A phenylalanine on one of the target's loops sits at the center of this site, next to a proline and flanked by tryptophans and charged side chains. The target is a bacterial VWFA domain-containing protein, and the binder is a 120-residue nanobody. All structures here are computed, and each effect on binding is a judgment drawn from the predicted interface, with nothing measured.

Target sequence: MLGAFALVSFLAAAAGGAWAADRAEVDLELILAVDVSGSIDEDEGRLQREGYLRALTDPGVIRAIQAGRRKKIAIAYVEWAGYRWQRLVADWTLVQDTATARALTEKIKASERVAGPFTSLSGIIDYSVPLFGKAYKGHRQVLDISGDGPNNRGRPVALARDQAVAKGIVINGLPIINERPNPWGRMPMQHLDLYYRNCVVGGQGSFLVVARNFIDFARAVRRKLILEIVGTTPPGRPVLAAAQPSGVPHCDAFLRPTQNYEDY

Starting nanobody: DVQLVESGGGLVQPGGSLRLSCAASGDTFRINFMGWYRQAPGKQRELVATISRKGSTFYADSVKGRFTISRDNAKNTVYLQMNSLRPEDTAVYYCNAAFNDKYGPALEYWGQGTLVTVSS

Here is the predicted structure of the unmutated complex.
């Protein structure tokens, strides 16, 4: 009699209590989605990763975290390139002080940076969506995409963006302006910042910060992290509604037509 | 342009091994990634592995620990060592050579494919 009653009671209580109560609440779940597409430059890749490592341990970033109601955030760090080319370099890590920020940077440093072919903004959006809300319970959920090129593989990026936003995810952008032609004389996309604004950024309170080049990246990352953590729209020229400016390609202008075996 | 010549496909028992080769010739200066993709009947082509000019590698989760991509830059040749093969690895395997500089559509080239069949 006693054993059957005790088993039922403990199983019900354990199941209900454990799954609902165990995720820590944080002010923000932040995915840092870092573009590693292209082959151009070890120095640019080094500046990119160093920019994140410095920003994550910056005293201003730590103070911004500690100023929140819960005084902690969760960060995941993902490197991405083409369709289905994503590497979860650092899984969800709680960040609340310098020591926890350093623990995150040690996870990133433990993984060699690997470049990949192509650029799939829709791919990193779709990869990131199911990562939210599993390890932590965030008041806000933000996907932070940094990159230097348009969507050229996978499905339409604006569709992926809109579906993520419909799930309550805010997508912020860090377009990196690269004004040098490649070795074969192709110029970088003009108005990449407007492309990100129109095709990538979305959700209430979303914004972008432009890195003027890879040398400027550390400054841009630090600023973007602080603004994301405090949850305010940047002052100056906010972009609240996207208009299609003259000379900016459609979001899907760089996708190839479907072929027998190449649509990926 | 670039030509890719593949070899090494065939029939193998589960648990067996195969080594695929892909020799690149022509205007190879621009190629900064080579890789292997596969397409099973009725499925979309999927990435298997990539290797950069410097030798950095990426693997799809389904093949990690079983497949190894490598390259010989002097021969412009990429290899896929496939160990512990499973029936679900049955596909046409395509060599790919890519140049992706983030300035728009990537330039890429494909081999004709080589069939790998894993069955008892």
């Amino acid at each position: 009699m006693l054993g059957a009653f005790a088993l039922v009671s403990f199983l019900a209580a354990a199941a209900g209590g454990a799954w609902a109560a165990d995720r820590a609440e944080v002010d923000l779940e932040l995915i840092l989605a870092v573009d590693v597409s292209g082959s151009i430059d070890e120095d640019e890749g080094r500046l990119q990763r160093e920019g994140y490592l410095r920003a994550l341990t910056d005293p201003g970033v730590i103070r911004a975290i500690q100023a929140g109601r819960r005084k902690k955030i969760a960060i995941a760090y993902v490197e991405w390139a083409g369709y289905r080319w994503q590497r979860l370099v650092a899984d969800w890590t709680l960040v609340q002080d310098t020591a926890t920020a350093r623990a995150l940077t040690e996870k990133i440093k433990a993984s060699e940076r690997v470049a990949g072919p192509f650029t799939s903004l829709s791919g990193i959006i779709d990869y990131s969506v199911p990562l939210f809300g599993k390890a932590y319970k965030g008041h806000r959920q933000v996907l932070d995409i940094s990159g230097d090129g348009p969507n050229n593989r996978g499905r339409p990026v604006a569709l992926a963006r809109d579906q993520a936003v419909a799930k309550g995810i805010v997508i912020n952008g860090l377009p990196i302006i690269n004004e040098r032609p490649n070795p074969w004389g192709r110029m970088p996309m003009q108005h990449l910042d407007l492309y990100y604004r129109n095709c990538v950024v979305g959700g209430q309170g979303s914004f972008l910060v432009v890195a003027r080049n890879f040398i400027d990246f550390a400054r841009a990352v630090r600023r973007k992290l602080i603004l994301e953590i405090v949850g305010t729209t940047p002052p100056g020229r906010p972009v609240l509604a996207a208009a299609q400016p003259s000379g900016v390609p459609h979001c899907d202008a760089f996708l190839r037509p479907t072929q027998n075996y190449e649509d990926y | 342009d670039v030509q890719l010549v593949e070899s090494g496909g065939g029939l193998v028992q589960p648990g067996g091994s195969l080594r695929l080769s892909c020799a690149a010739s022509g205007d190879t200066f621009r190629i900064n990634f080579m890789g292997w993709y596969r397409q099973a009947p009725g499925k979309q082509r999927e990435l298997v592995a990539t290797i950069s000019r410097k030798g950095s590698t990426f693997y799809a989760d389904s093949v990690k620990g079983r497949f190894t991509i490598s390259r010989d830059n002097a021969k412009n040749t990429v290899y896929l060592q496939m160990n512990s093969l499973r029936p679900e690895d049955t596909a046409v395997y395509y060599c790919n050579a890519a140049f992706n500089d983030k300035y728009g559509p990537a330039l890429e080239y494909w081999g004709q494919g080589t069939l790998v069949t894993v069955s008892s």

Numbering runs sequentially along each chain, with no antibody scheme applied. The central phenylalanine is target F118, which the nanobody's CDR3 surrounds. Every mutation is in the binder, and each trial is built on and compared with the best design so far.

## Trial 1: S56N and E108A

With S56N and E108A, predicted affinity weakens. In CDR2, S56 only grazes target V114, while N56 hydrogen-bonds to target E112. In CDR3, A108 still touches target F118 but gives up the glutamate's salt bridge to R153 and hydrogen bond to Y264. Binder Y37 and W110 also leave target Y264. The lost charge pair is a plausible cost, though the mutations are not tested separately.

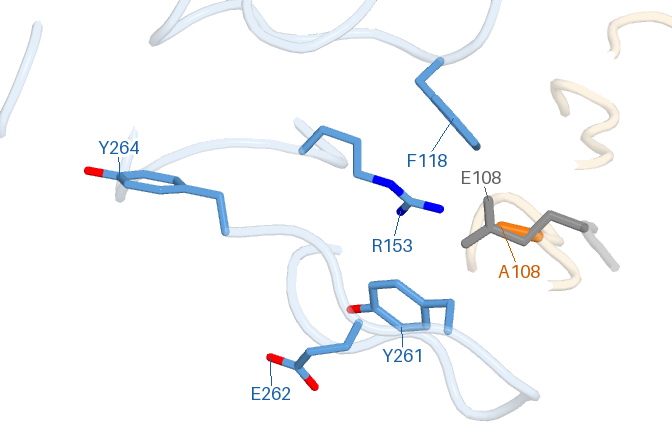
E108A near target F118, R153 and Y264, with the old side chain gray, the new one orange and target residues blue. Dashes in these pictures mark polar contacts in a single prediction; some don't hold up in repeat predictions, and the text doesn't count them.

## Trial 2: R30W, N100Y and G104T

The binding outlook for R30W, N100Y and G104T is likely negative. W30 in CDR1 rests on target W184 as the arginine does, and T104 in CDR3 stays marginal. N100 lies against target P117 and hydrogen-bonds to the F118 backbone. Y100 trades these for a bond to T119 and a wider footprint including S37, G38 and S39. That breadth brings no net benefit, and no single mutation can be blamed.

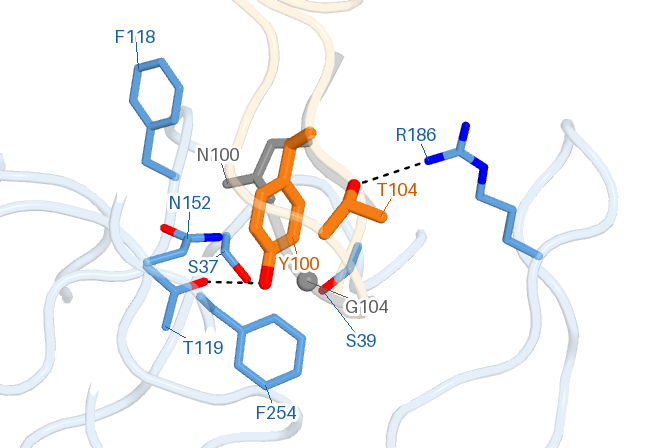
N100Y and G104T with target S37, S39, F118, T119 and N152.

## Trial 3: D101E and Y103R

Predicted binding with D101E and Y103R holds about level, so neither is kept. The longer E101 loses the aspartate's hydrogen bond to target N182. Y103 bonds to the target's R180 backbone and lies along N182, M187 and P188. R103 stays on M187 and P188 and bonds to the backbone of R186 and M187. This loop seems to accept another long side chain with a polar tip.

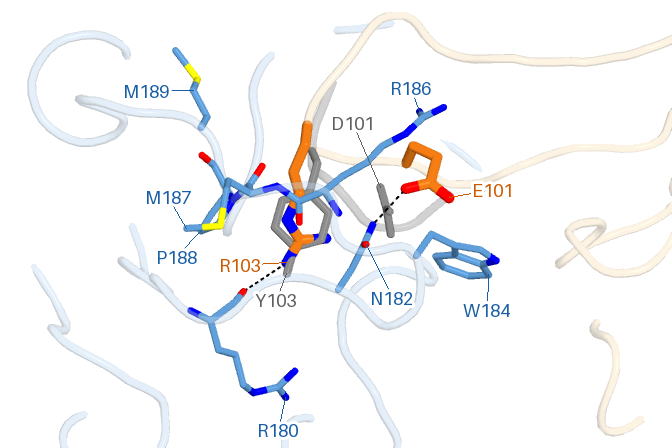
Y103R and D101E beside target R180, N182, R186, M187 and P188.

## Trial 4: A98I

A98I weakens predicted affinity sharply. A98, in CDR3, sits against target F118, and isoleucine reaches P117 as well. However, binder N100 loses its hold on P117 and the F118 backbone, bonding to N152 instead, and binder T50 loses its bond to target W85. The branched side chain probably wedges apart a close fit.

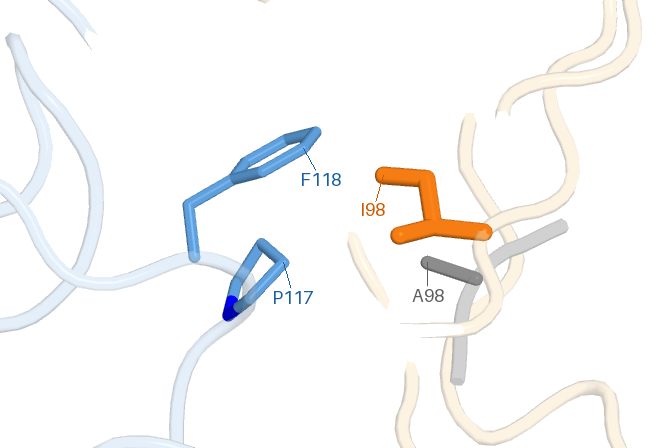
A98I against target P117 and F118.

## Trial 5: F33W

For F33W, the computed outlook is strongly negative. F33, in CDR1, lies on target G38, A115, G116 and P117, where minimal side chains let a flat ring approach the backbone. Tryptophan touches the same residues, but binder T50 comes off target P117 and binder Y37 off target Y264. The larger ring may prop the two surfaces apart.

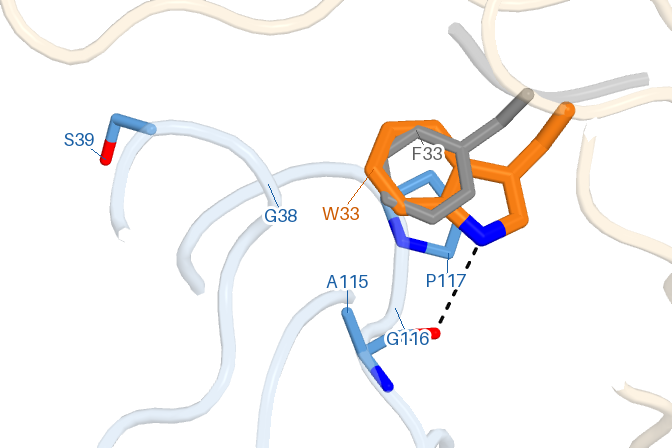
F33W over target G38, A115, G116 and P117.

## Trial 6: F33E and P105V

Predicted binding with F33E and P105V worsens greatly. The variant has no reliable placement on the target, so its contacts cannot be read. Glutamate replaces the ring on the target's glycine-rich patch with a charge, and valine replaces a rigid CDR3 proline that rests on target F254. Either could be costly.

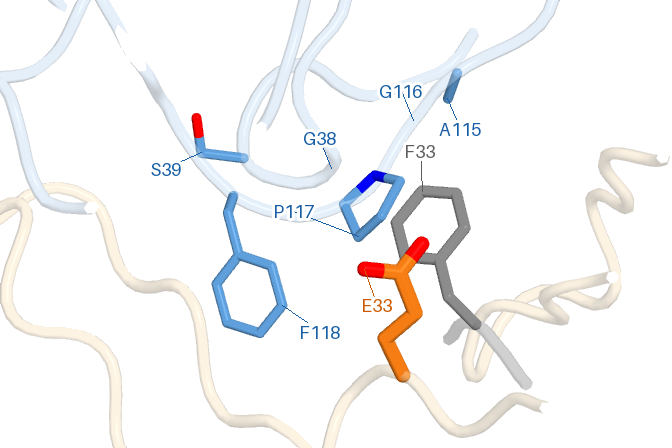
F33E with target G38, A115, G116, P117 and F118.

## Trial 7: D101R, Y103N and A106R

Together, D101R, Y103N and A106R lower predicted affinity. R101 loses the bond to target N182 and only brushes S39. N103 bonds to N182 through its backbone but lacks the tyrosine's packing on M187 and P188. R106 gives up the alanine's contact with target F118. Adding arginines near target R153 and R186 may also be unfavorable, though the causes cannot be separated.

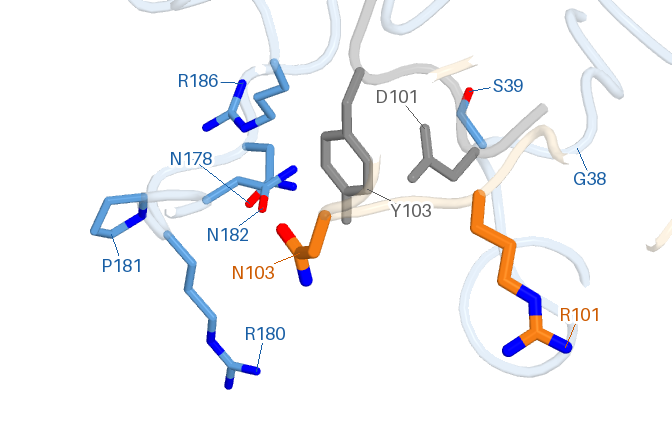
Y103N and D101R near target S39, R180, N182 and R186, with the old binder laid onto the new pose.

## Trial 8: N100Y and Y103G

The binding outlook for N100Y with Y103G is likely positive, and this becomes the best design so far. Y100 leaves target P117 and F118 for W184, which binder F99 releases. G103 makes only glancing contacts. Binder K102 loses its salt bridge to target D148 and settles against N182, which binder D101 no longer bonds.

N100Y also appears in the less favorable trial 2, where its ring lies elsewhere. Glycine may let CDR3 rearrange so that the tyrosine meets W184, but the gain belongs to the pair.

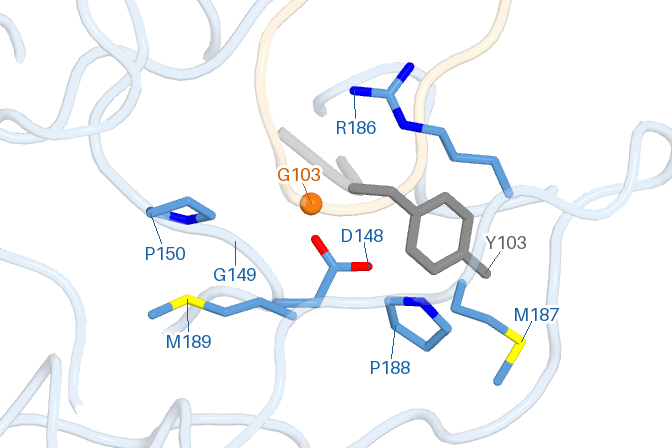
Y103G near target D148, G149, P150, P188 and M189.

## Trial 9: F33E

Predicted binding with F33E alone worsens greatly, and no dependable pose emerges. The target's G38 and A115 to P117 offer no positive charge to compensate a buried carboxylate. This mutation could therefore account for trial 6, leaving the effect of P105V unknown.

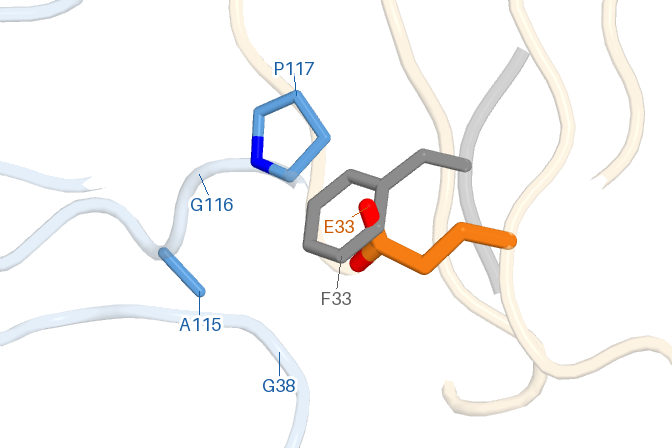
F33E facing target G38, A115, G116 and P117.

## Trial 10: N32R, F33Q and E108F

N32R, F33Q and E108F cut predicted affinity severely, leaving the pose uncertain. N32, in CDR1, only skims target G38, so the other changes are likelier causes. Glutamine removes the ring at 33, and phenylalanine removes the acid at 108, which now pairs with target R153 and R256.

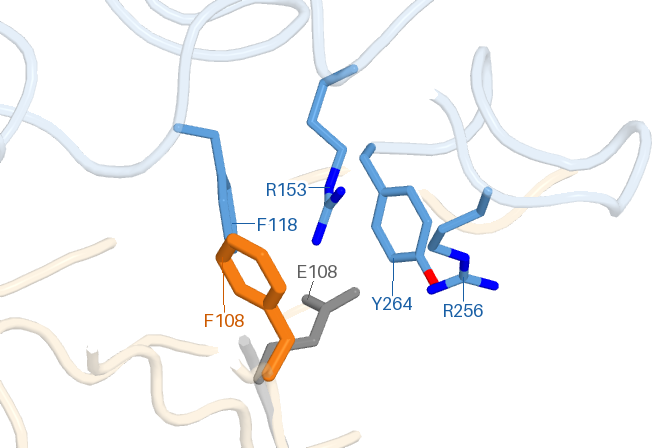
E108F near target F118, R153, R256 and Y264, with the variant laid onto the earlier design's pose.

## Trial 11: F33L and A98W

For F33L and A98W, the computed outlook is strongly negative, with no trustworthy pose. Leucine keeps position 33 hydrophobic but lacks a flat face for the target's glycines. Tryptophan brings even more bulk toward target F118 than isoleucine does in trial 4. That could suffice, so leucine is not judged independently.

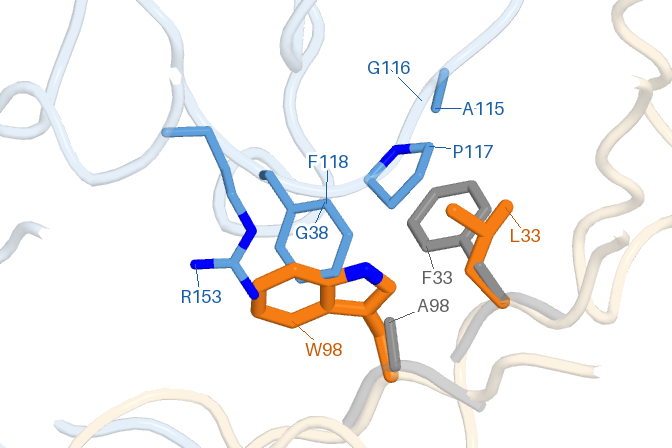
F33L and A98W near target G38, G116, P117 and F118, with the variant laid onto the earlier design's pose.

## Trial 12: F33Y

Predicted binding with F33Y worsens greatly, and the nanobody can no longer be placed with confidence. Tyrosine adds only a hydroxyl to the ring lying on target G38 and A115 to P117. The patch apparently lacks room or a partner for it, suggesting that both size and polarity matter here.

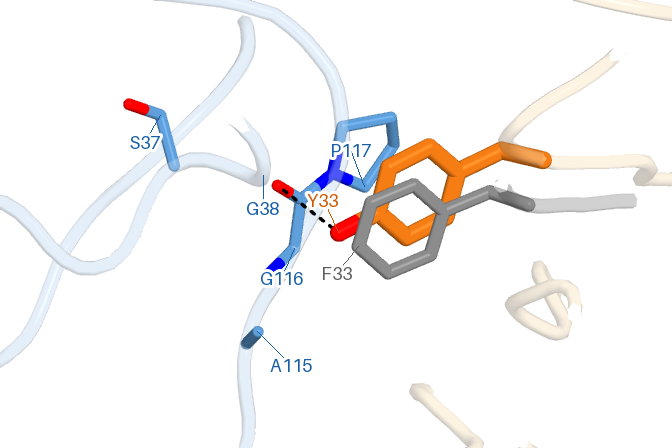
F33Y beside target S37, G38, A115, G116 and P117.

## Trial 13: N32D, T50L and G104D

With N32D, T50L and G104D, predicted affinity falls steeply and no clear pose remains. Leucine in CDR2 cannot make the threonine's hydrogen bond to target W85 and may crowd P117. G104 now bonds through its backbone to target N152, an arrangement a side chain could disturb. D32 adds charge near target G38. Their individual effects are unresolved.

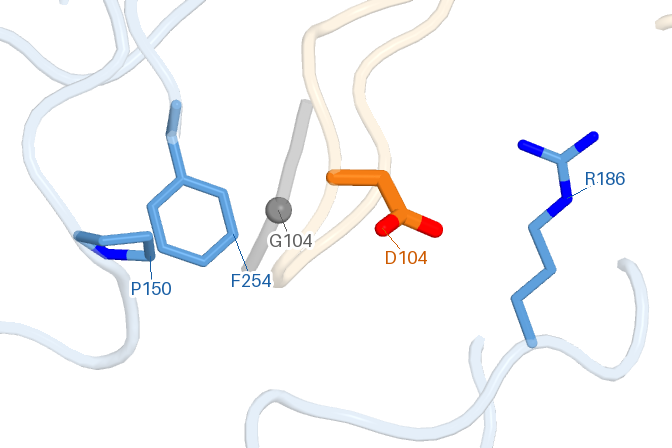
G104D near target P150, R186 and F254.

## Trial 14: E108D

The binding outlook for E108D is likely positive, and the mutation is carried forward. Aspartate keeps the glutamate's contact with target F118 and its salt bridges to R153 and R256, while binder P105 loses a backbone bond to target R186. The contacts do not explain the gain. A shorter acid may simply hold the same pairing with less freedom to lose.

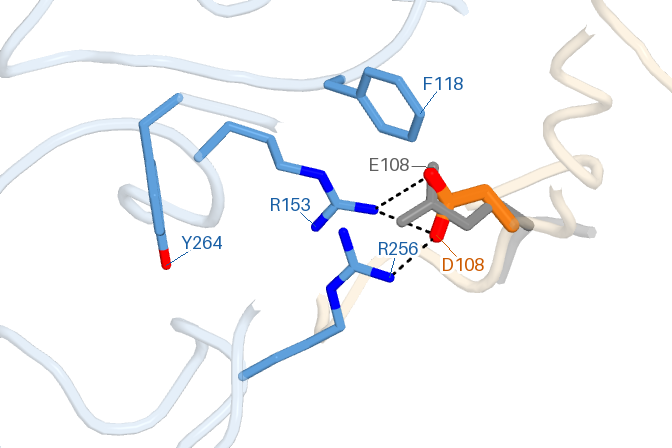
E108D with target F118, R153, R256 and Y264.

## Trial 15: F29S, S56G and L107E

Predicted binding with F29S, S56G and L107E improves, and all three are kept. In CDR1, F29 rests on target W184, which S29 only brushes. Position 56 stays at the fringe of target V114, and 107 in CDR3 has no consistent target contact before or after. Binder K102 comes off target S39. No new contact accounts for the improvement, and no one mutation can take credit.

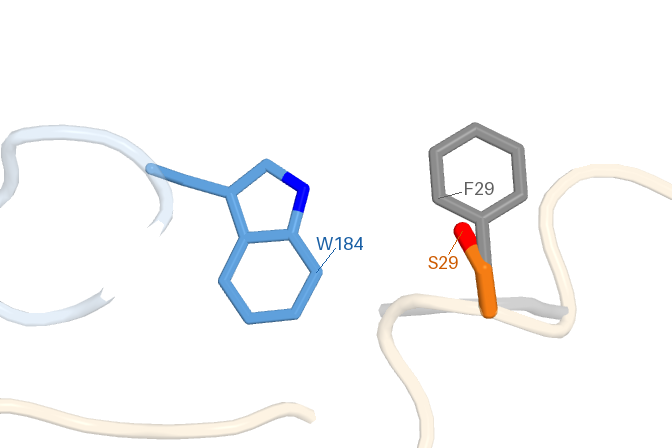
F29S beside target W184.

## Trial 16: D101S, K102E and D108T

D101S, K102E and D108T weaken predicted affinity sharply. S101 gains a hydrogen bond to target R186. K102 by now bonds to the target's R180 backbone and lies along P181, R186, M187 and P188, much as Y103 originally does. E102 abandons that loop, bonding to target S39 and approaching the like-charged D148. T108 loses the salt bridges to target R153 and R256, and binder G104 loses its bond to target N152. Both charge changes are plausible causes.

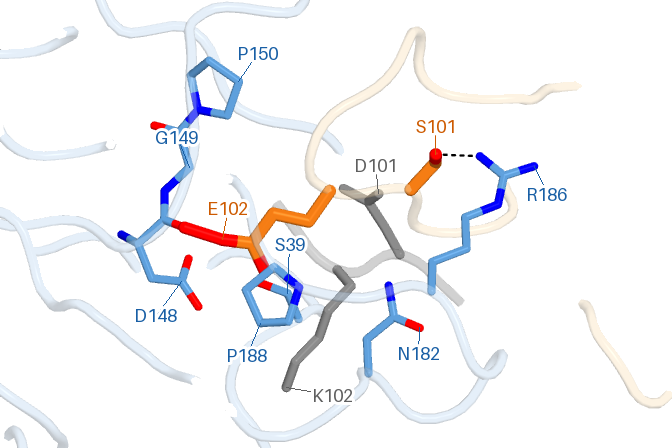
K102E and D101S near target S39, D148, N182, R186 and P188.

## What the target wants

The best design comes from trial 15 and carries F29S, S56G, N100Y, Y103G, L107E and E108D. Its modelled interface is confident, and its predicted binding is far better than that of the start.

Final nanobody: DVQLVESGGGLVQPGGSLRLSCAASGDTSRINFMGWYRQAPGKQRELVATISRKGGTFYADSVKGRFTISRDNAKNTVYLQMNSLRPEDTAVYYCNAAFYDKGGPAEDYWGQGTLVTVSS

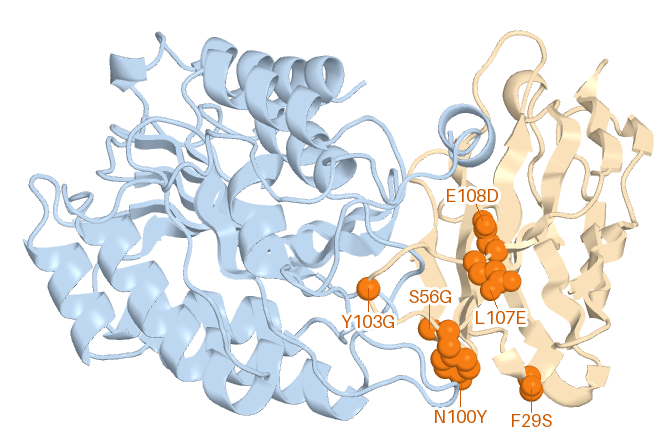
The whole final complex, with the target pale blue, the binder pale orange and side chains that differ from the start as orange spheres.

The predictions favor phenylalanine at binder position 33, lying on target G38 and A115 to P117. Tryptophan, tyrosine and glutamate there are each heavily penalized alone. Around target F118, they favor a small alanine at 98 and an acid at 108 for R153 and R256, preferably aspartate despite nearby target D263.

In the rest of CDR3, the favored arrangement combines Y100 on target W184, glycine at 103 and K102 along the target's R180 to P188 loop, with G104, P105 and A106 making backbone bonds. Binder T50 and F58 hold target W85, and binder K54 pairs with target E42. These positions are supported only by grouped mutations or modelled contacts, so their requirements are less certain.

The predictions argue against replacing F33, adding bulk at 98, removing the acid at 108 and, more tentatively, placing an acid near target D148. They favor a close fit over extra contacts.